Interviewer: The binder covers a surface made mostly of beta strands and their adjoining loops, on a YabP family protein from Alicyclobacillus. The target sequence is: MDPAEGHDVHIFGRREIEVTGVERLERFDAEAFVIATRAGELSVQGKSLAIKAFDRQTGIIRIEGEIGALLYGDHRRAPRWGRLRP

The starting nanobody is: QVQLVESGGGVVQTGDSLMLSCTVSGHTFSVAGLGWFRQTPRKQREFVAAISRSGDKTIYGNSVKGRFTVSRDNAKNMVYLRMNSLKPEDTAVYFCAVVGEVVQSSLTENQVIYWGQGTQVTVSS

Structure prediction before any mutation:
Amino acid sequence: MDPAEGHDVHIFGRREIEVTGVERLERFDAEAFVIATRAGELSVQGKSLAIKAFDRQTGIIRIEGEIGALLYGDHRRAPRWGRLRP
Amino acid sequence: QVQLVESGGGVVQTGDSLMLSCTVSGHTFSVAGLGWFRQTPRKQREFVAAISRSGDKTIYGNSVKGRFTVSRDNAKNMVYLRMNSLKPEDTAVYFCAVVGEVVQSSLTENQVIYWGQGTQVTVSS
């Protein structure tokens, strides 16, 4: 089964984003949400970000705020140093 | 790192009041709603109360409505649960929780993003 199936991202007016296929929320603040998804780690970046809704059973998170960037990163092999520091 | 630390639990008598406190890691506090759940042995965690990110909306479980008040202090990164008119049925471990926006009349444990460690409240007859 393709592990990426069931992961989608919907952006509404750059003021709300819905992410499906969520496995964990690794960390978050008003500038960035780092989300483990079925398709890899997703960083949602912006300003004034806040959690609108989360449901562990459906694997869906909704984030409101000013959406600026989305970045994917995969860890198939260890990088030489860490990717992102808290 | 998200950390939620509850305090204020203890043993009290029927009819007493008690206030629970929860300190929430500063960055997470400002971007989320906050709530309280409780658990008795052999049961799922029961929703108790939640307060919106802005503090302008509160919701309560039916068994505590009118007796409990949830509040938040954004300057101190604290969420509180004031419990009045305590009954033996209120005996439980109480958990602080990070949740989303408060738009419904209740929440389930599936809607909790992070849990605290819990603090015991025991109400004696």
């Amino acid at each position: 089964m393709d592990p990426a199936e069931g992961h989608d991202v919907h952006i509404f007016g750059r003021r709300e984003i819905e992410v499906t296929g969520v496995e964990r929320l690794e960390r978050f603040d008003a500038e960035a949400f780092v989300i483990a998804t079925r398709a890899g780690e997703l960083s949602v970046q912006g300003k004034s970000l806040a959690i609108k809704a989360f449901d562990r059973q459906t694997g869906i998170i909704r984030i409101e705020g000013e959406i600026g960037a989305l970045l994917y990163g995969d860890h198939r092999r260890a990088p030489r140093w860490g990717r992102l520091r808290p | 790192q998200v950390q939620l630390v509850e305090s204020g639990g203890g043993v009290v008598q029927t009819g007493d009041s008690l206030m629970l406190s929860c300190t929430v890691s500063g960055h997470t506090f400002s971007v989320a709603g906050l709530g309280w759940f409780r658990q008795t042995p052999r049961k799922q965690r029961e929703f108790v109360a939640a307060i919106s990110r802005s503090g302008d909306k509160t919701i309560y479980g039916n068994s505590v409505k009118g007796r409990f008040t949830v509040s938040r202090d954004n300057a101190k990164n604290m969420v509180y649960l004031r419990m009045n008119s305590l009954k033996p049925e209120d005996t439980a471990v109480y958990f602080c929780a990070v949740v989303g926006e408060v738009v419904q009349s209740s929440l389930t444990e599936n809607q909790v993003i992070y849990w605290g460690q819990g603090t015991q409240v025991t109400v004696s007859s």

How do they meet?

Designer: The nanobody's CDR1 loop lies over target Phe28 to Ala30 and Leu49 to Ile51, CDR2 reaches Glu64, and CDR3 covers Leu25 and runs along Ile51 to Gln57. Numbering is sequential along each chain, with no antibody scheme. All structures and changes in binding here are predictions rather than measurements.

Interviewer: The first round pairs G100V with I113L. Binder Gly100 grazes target Ile51, Lys52 and Ala53, while Ile113 rests on Leu25, Ile51 and Phe54. What happens?

Designer: The predicted effect is strongly negative, and no reliable pose emerges. There may be no room for a side chain at 100, but either mutation could be responsible. The starting sequence remains the working design.

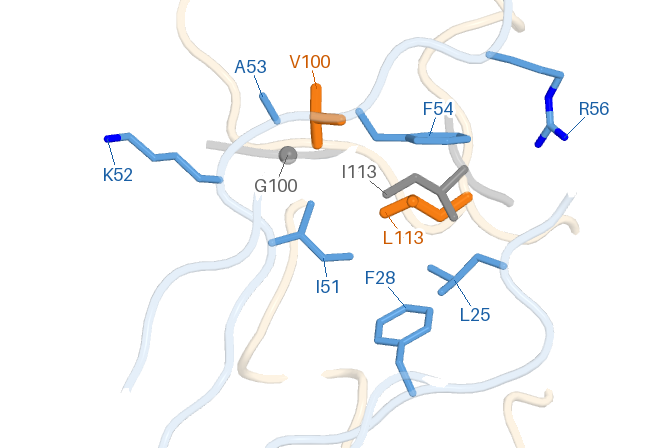
G100V and I113L near target Leu25, Ile51 and Phe54, with old side chains gray, new ones orange and target residues blue. Only one of the repeated predictions is pictured each time, with dashes for its possible hydrogen bonds; the text counts only contacts that most of the models share.

Interviewer: What about R53Y? Binder Arg53 lies against target Ala50 and forms a salt bridge with Glu64.

Designer: It scores below the working design. Tyrosine keeps the Ala50 contact and hydrogen-bonds to Glu64, but a neutral hydroxyl is probably a poorer partner for that carboxylate than a positive charge.

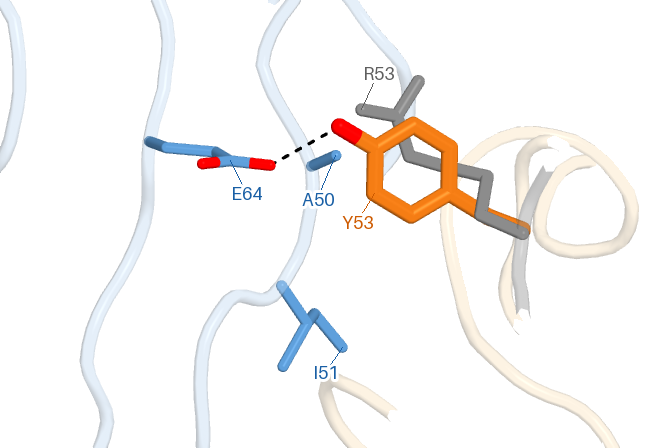
R53Y beside target Ala50 and Glu64.

Interviewer: Next come T28S, R53S and G100T. Binder Thr28 touches target Phe28, Arg53 pairs with Glu64, and Gly100 skims Ile51 to Ala53.

Designer: The modelled interface deteriorates sharply, leaving no dependable placement. Lost charge at 53 and crowding at 100 are both plausible causes, and this round cannot separate them.

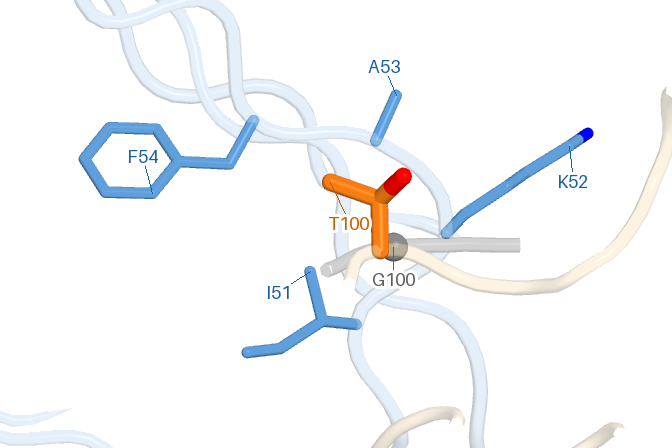
G100T beside target Ile51, Lys52 and Ala53.

Interviewer: And V31R with E101D? Binder Val31 contacts target Phe28, Asp29, Ala30, Leu49 and Ala50, with a backbone hydrogen bond to Ile51. Binder Glu101 lies against target Lys52 and pairs with its backbone.

Designer: The predicted effect is positive, so both enter the working design. Arg31 keeps most of valine's contacts and adds hydrogen bonds to the backbone of target Ser48 and Leu49, which suits a long side chain rich in donors. Asp101 adds a backbone bond to target Ile51, though it sits near the like-charged Glu64. Elsewhere, binder Ala32 meets Phe28, Gln111 bonds to Asp55, and His27 eases off Asp29. The added hydrogen bonds may explain the gain, but neither mutation is isolated.

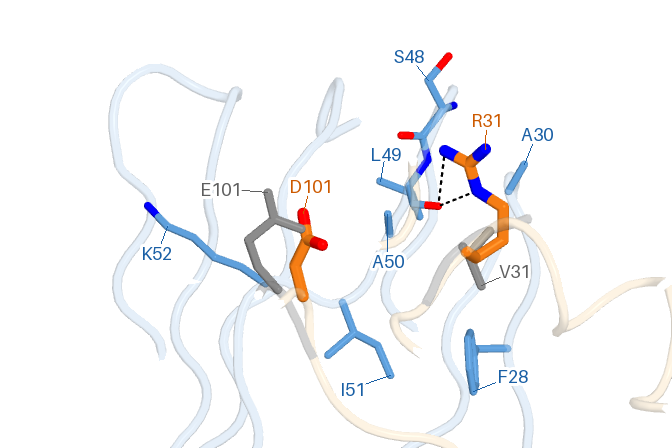
V31R and E101D with target Phe28 and Ser48 to Lys52.

Interviewer: How do G100F and V112P fare? Binder Gly100 brushes target Ile51 to Ala53, and Val112 hydrogen-bonds through its backbone to Arg56.

Designer: They score far below the working design, without a trustworthy pose. Phenylalanine may be too bulky there, or proline, which restricts the backbone and lacks an amide hydrogen, may distort the loop.

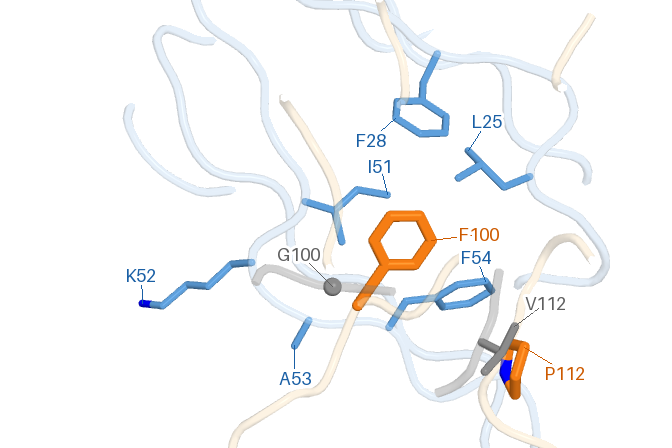
G100F and V112P near target Leu25, Phe28 and Ile51 to Phe54.

Interviewer: Q111Y changes the binder glutamine that hydrogen-bonds to target Asp55. What follows?

Designer: A large negative predicted effect. The nanobody cannot be placed with confidence, so contacts offer no explanation, though the rigid ring may fit poorly here.

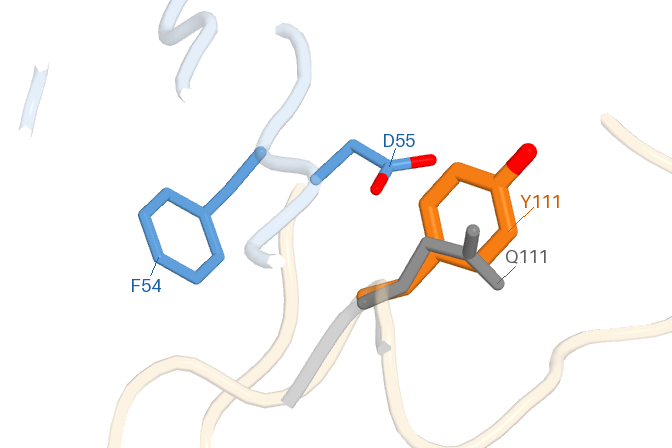
Q111Y laid onto the earlier design's pose, beside target Phe54 and Asp55.

Interviewer: What does R53S do alone, where binder Arg53 meets target Ala50 and Glu64?

Designer: The modelled interface deteriorates greatly. Serine makes no lasting contact, and binder Arg31 loses its packing against target Phe28, Asp29 and Ala30 while gaining Ser48. Arginine's reach and charge may therefore help seat CDR1 too.

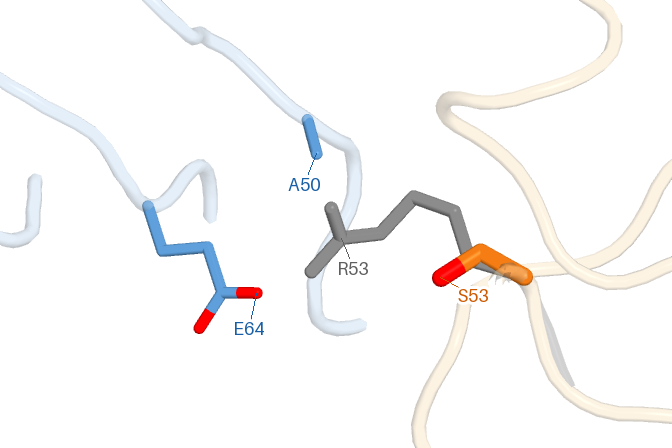
R53S with target Ala50 and Glu64.

Interviewer: Now H27Q and Y114F. Binder His27 only brushes target Asp29, while Tyr114 leans on Phe28 and hydrogen-bonds to the Leu25 backbone.

Designer: This pair scores above the working design and replaces it. Gln27 lightly touches target Phe28 to Ala30, and Phe114 keeps the ring contact but gives up the hydrogen bond. These contacts don't explain the gain.

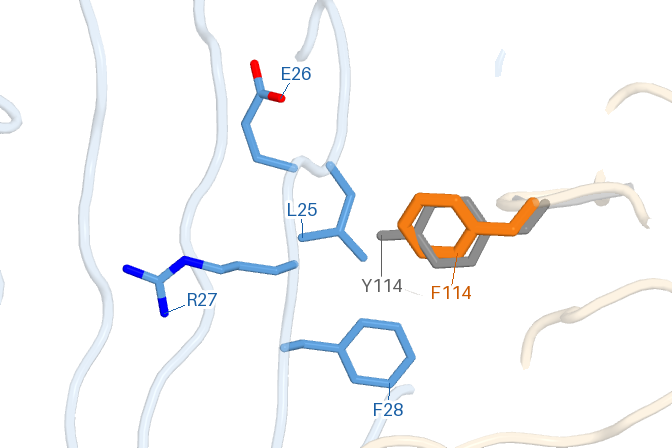
Y114F beside target Leu25 to Phe28.

Interviewer: Consider R53Y, D101L and I113V. Binder Arg53 pairs with target Glu64, Asp101 lies along Lys52, and Ile113 sits on Leu25, Ile51 and Phe54.

Designer: Together they score far below the working design. Tyr53 has no stable contact, Leu101 loses the backbone pairing, and CDR1 loses contacts with target Phe28 and Asp29. Val113 keeps its packing and adds a backbone bond to target Arg56, so the changes at 53 and 101 look the likelier causes.

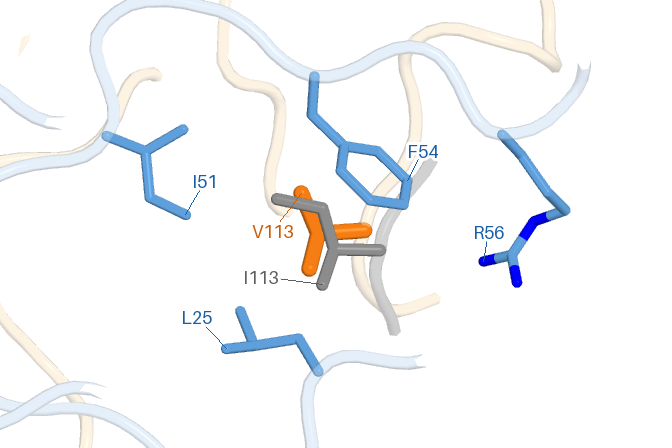
I113V among target Leu25, Ile51, Phe54 and Arg56.

Interviewer: And I113V by itself, on that same target patch of Leu25, Ile51 and Phe54?

Designer: The modelled interface improves, and the mutation is kept. Valine touches the same residues, while binder Asn110 gains packing against target Gln57 and Gln111 loses its bond to Asp55. A smaller branched side chain may let the loop settle more comfortably.

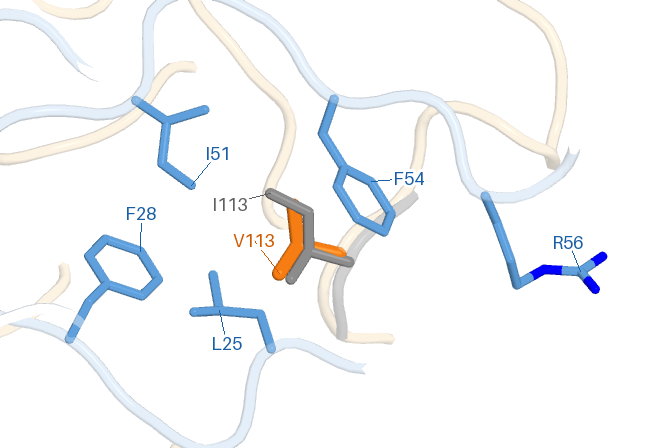
I113V with target Leu25, Phe28, Ile51 and Phe54.

Interviewer: What of Q27W, R31V and F114W? Binder Gln27 skims target Phe28 to Ala30, Arg31 covers that stretch and bonds to Ser48 and Leu49, and Phe114 meets Phe28.

Designer: The predicted effect is negative. Trp27 finds no steady partner and Val31 loses the Ser48 and Leu49 bonds, although Trp114 contacts target Arg27 and Phe28. Binder Thr28 and Val98 also lose interactions with Phe28. The larger rings apparently fail to compensate.

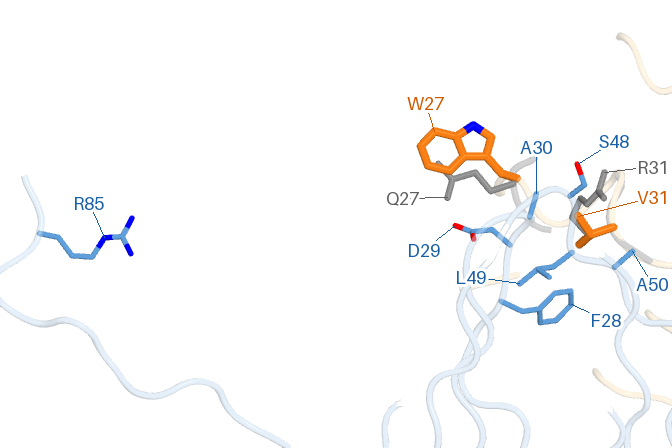
R31V and Q27W near target Phe28 to Ala30 and Ser48 to Ala50.

Interviewer: Suppose it is Q27H with R31V, starting from those same glutamine and arginine contacts?

Designer: That scores below the working design. His27 rests on target Asp29 and Val31 keeps much of the packing, but the Ser48 and Leu49 bonds disappear, as do interactions of binder Thr28, Ala32 and Val98 with Phe28. Losing arginine is the suspect shared with the previous round.

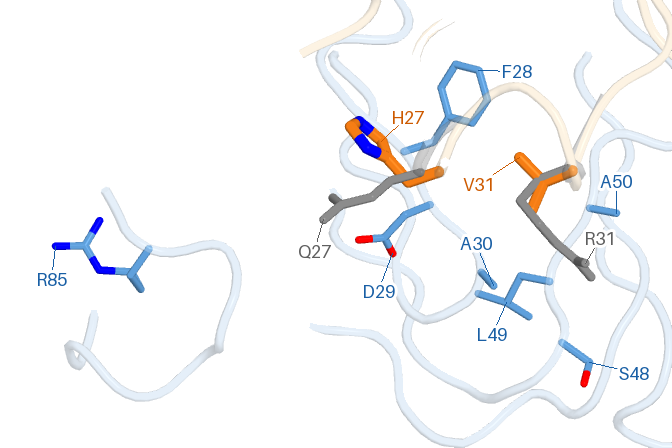
R31V and Q27H beside target Asp29, Ser48 and Leu49.

Interviewer: Then Q27R, S30T and F114Y. Binder Gln27 grazes target Phe28 to Ala30, Ser30 has no steady contact, and Phe114 lies against Phe28.

Designer: The modelled interface improves, and all three are carried forward. Tyr114 hydrogen-bonds to the target Leu25 backbone and packs against Leu25 and Phe28. Binder Arg27 makes only glancing contact, Thr30 none that lasts, and Asp101 loses its packing against target Lys52. The hydroxyl may help, but an earlier gain comes with its removal, so the credit is uncertain.

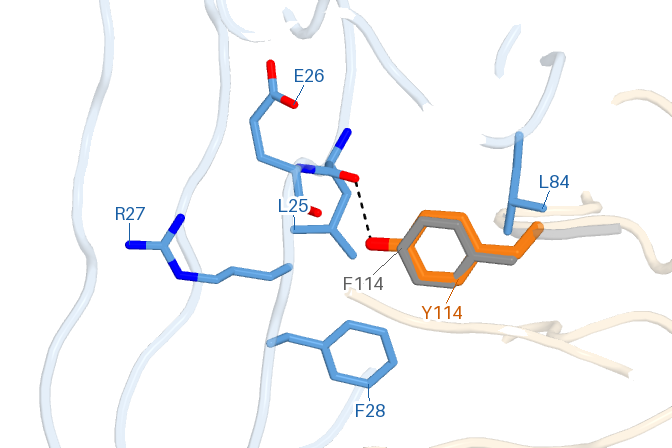
F114Y beside target Leu25 to Phe28.

Interviewer: How about T28S with R31T? Binder Thr28 touches target Phe28 and bonds to its backbone, while Arg31 reaches Ser48 and Leu49.

Designer: Here the predicted effect is negative. Ser28 preserves both interactions, whereas Thr31 keeps most packing but loses the bonds to Ser48 and Leu49. That suggests the shorter reach at 31 is the cost.

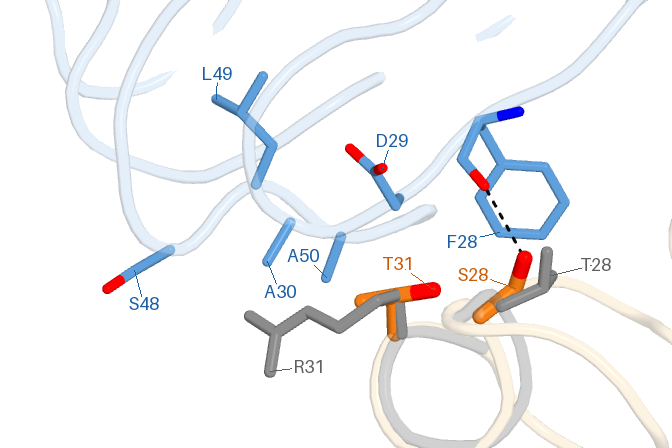
R31T and T28S with target Phe28, Ser48 and Leu49.

Interviewer: Take V98I and N110L. Binder Val98 contacts target Phe28. Binder Asn110 pairs with the backbone of target Arg56, and both touches and hydrogen-bonds to Gln57.

Designer: The variant scores below the working design. Ile98 still meets Phe28, and Leu110 retains everything except the Gln57 hydrogen bond. Binder Thr28 and Asp101 also lose bonds to target Phe28 and Ile51, respectively. Extra hydrocarbon seems a poor trade for these polar contacts.

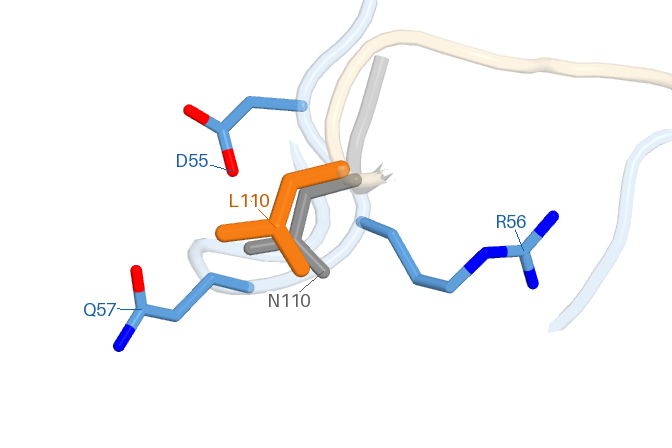
N110L beside target Asp55, Arg56 and Gln57.

Interviewer: And Q111N with V113I? Binder Gln111 now just skims target Phe54 and Asp55, and Val113 rests on Leu25 and Phe54.

Designer: The modelled interface deteriorates. Asn111 bonds to the Phe54 backbone and Ile113 reaches target Ile51, but binder Arg31 and Tyr114 lose packing against Ser48 and Leu25, respectively. This fits the earlier preference for valine, though Asn111 may contribute.

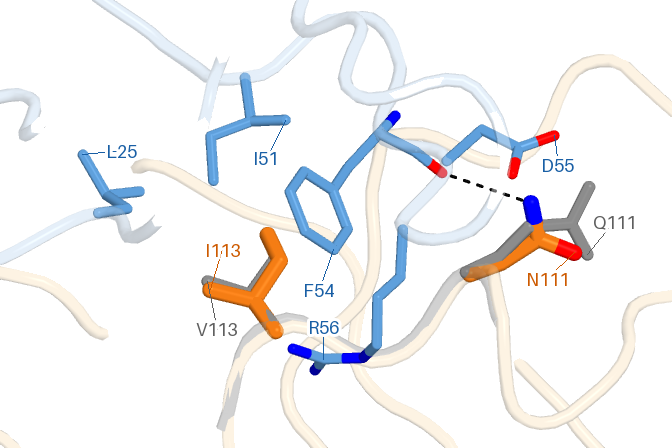
V113I and Q111N near target Leu25, Ile51, Phe54 and Asp55.

Interviewer: What happens with R31Y and A32S? Binder Arg31 spans target Phe28 to Ala30 and Ser48 to Ile51, and Ala32 touches Phe28.

Designer: The predicted effect is strongly negative. Tyr31 keeps most packing but lacks the Ser48 and Leu49 bonds, Ser32 touches Phe28 and Ile51, and binder Thr28 loses its hydrogen bond. A hydroxyl at 32 among hydrophobic neighbours may add to the cost of losing arginine.

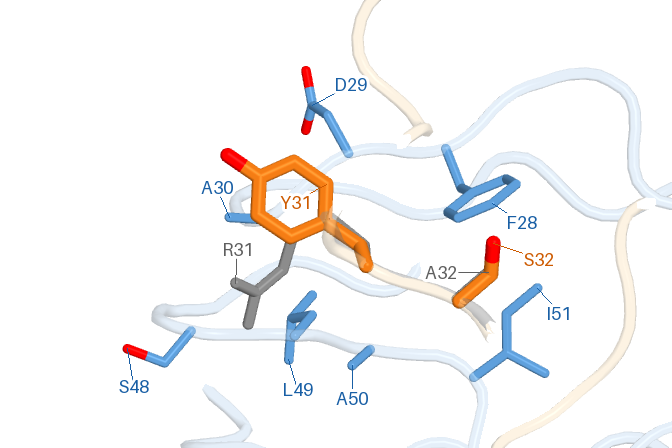
R31Y and A32S with target Phe28 and Ser48 to Ile51.

Interviewer: Which design is best overall?

Designer: The one carrying H27R, S30T, V31R, E101D and I113V, with Tyr114 restored. It scores far above the start, and its interface is predicted with confidence. Its sequence is: QVQLVESGGGVVQTGDSLMLSCTVSGRTFTRAGLGWFRQTPRKQREFVAAISRSGDKTIYGNSVKGRFTVSRDNAKNMVYLRMNSLKPEDTAVYFCAVVGDVVQSSLTENQVVYWGQGTQVTVSS

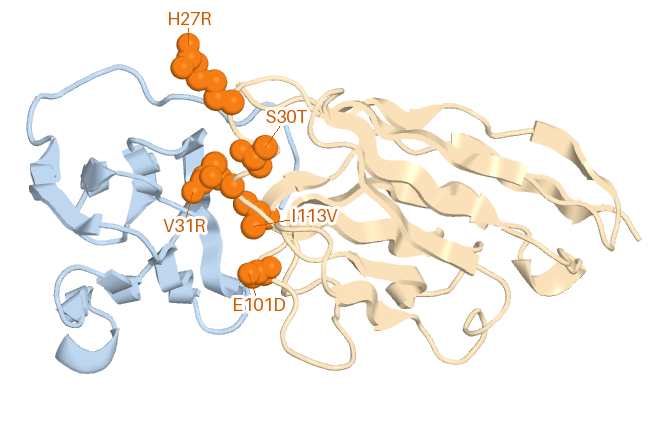
The whole final complex, with the target pale blue, the binder pale orange and side chains that differ from the start as orange spheres.

Interviewer: So what does this target want from a binder?

Designer: The predictions favor arginine at binder position 53, pairing with target Glu64, and probably at 31, reaching the backbone of Ser48 and Leu49. Over the target's hydrophobic Leu25, Phe28 and Phe54, they favor a compact valine at 113 and tyrosine or phenylalanine at 114, with binder Thr28, Ala32 and Val98 gathered around Phe28. Binder Asp101 and Asn110 supply backbone pairing to target Ile51, Lys52 and Arg56, and the asparagine also bonds to Gln57. Binder positions 27 and 30 make little direct contact.

The predictions argue against serine or tyrosine at 53 and tyrosine at 111. On the weaker evidence of combined mutations, they also disfavor replacing binder Arg31, putting proline at 112, or giving Gly100 a side chain.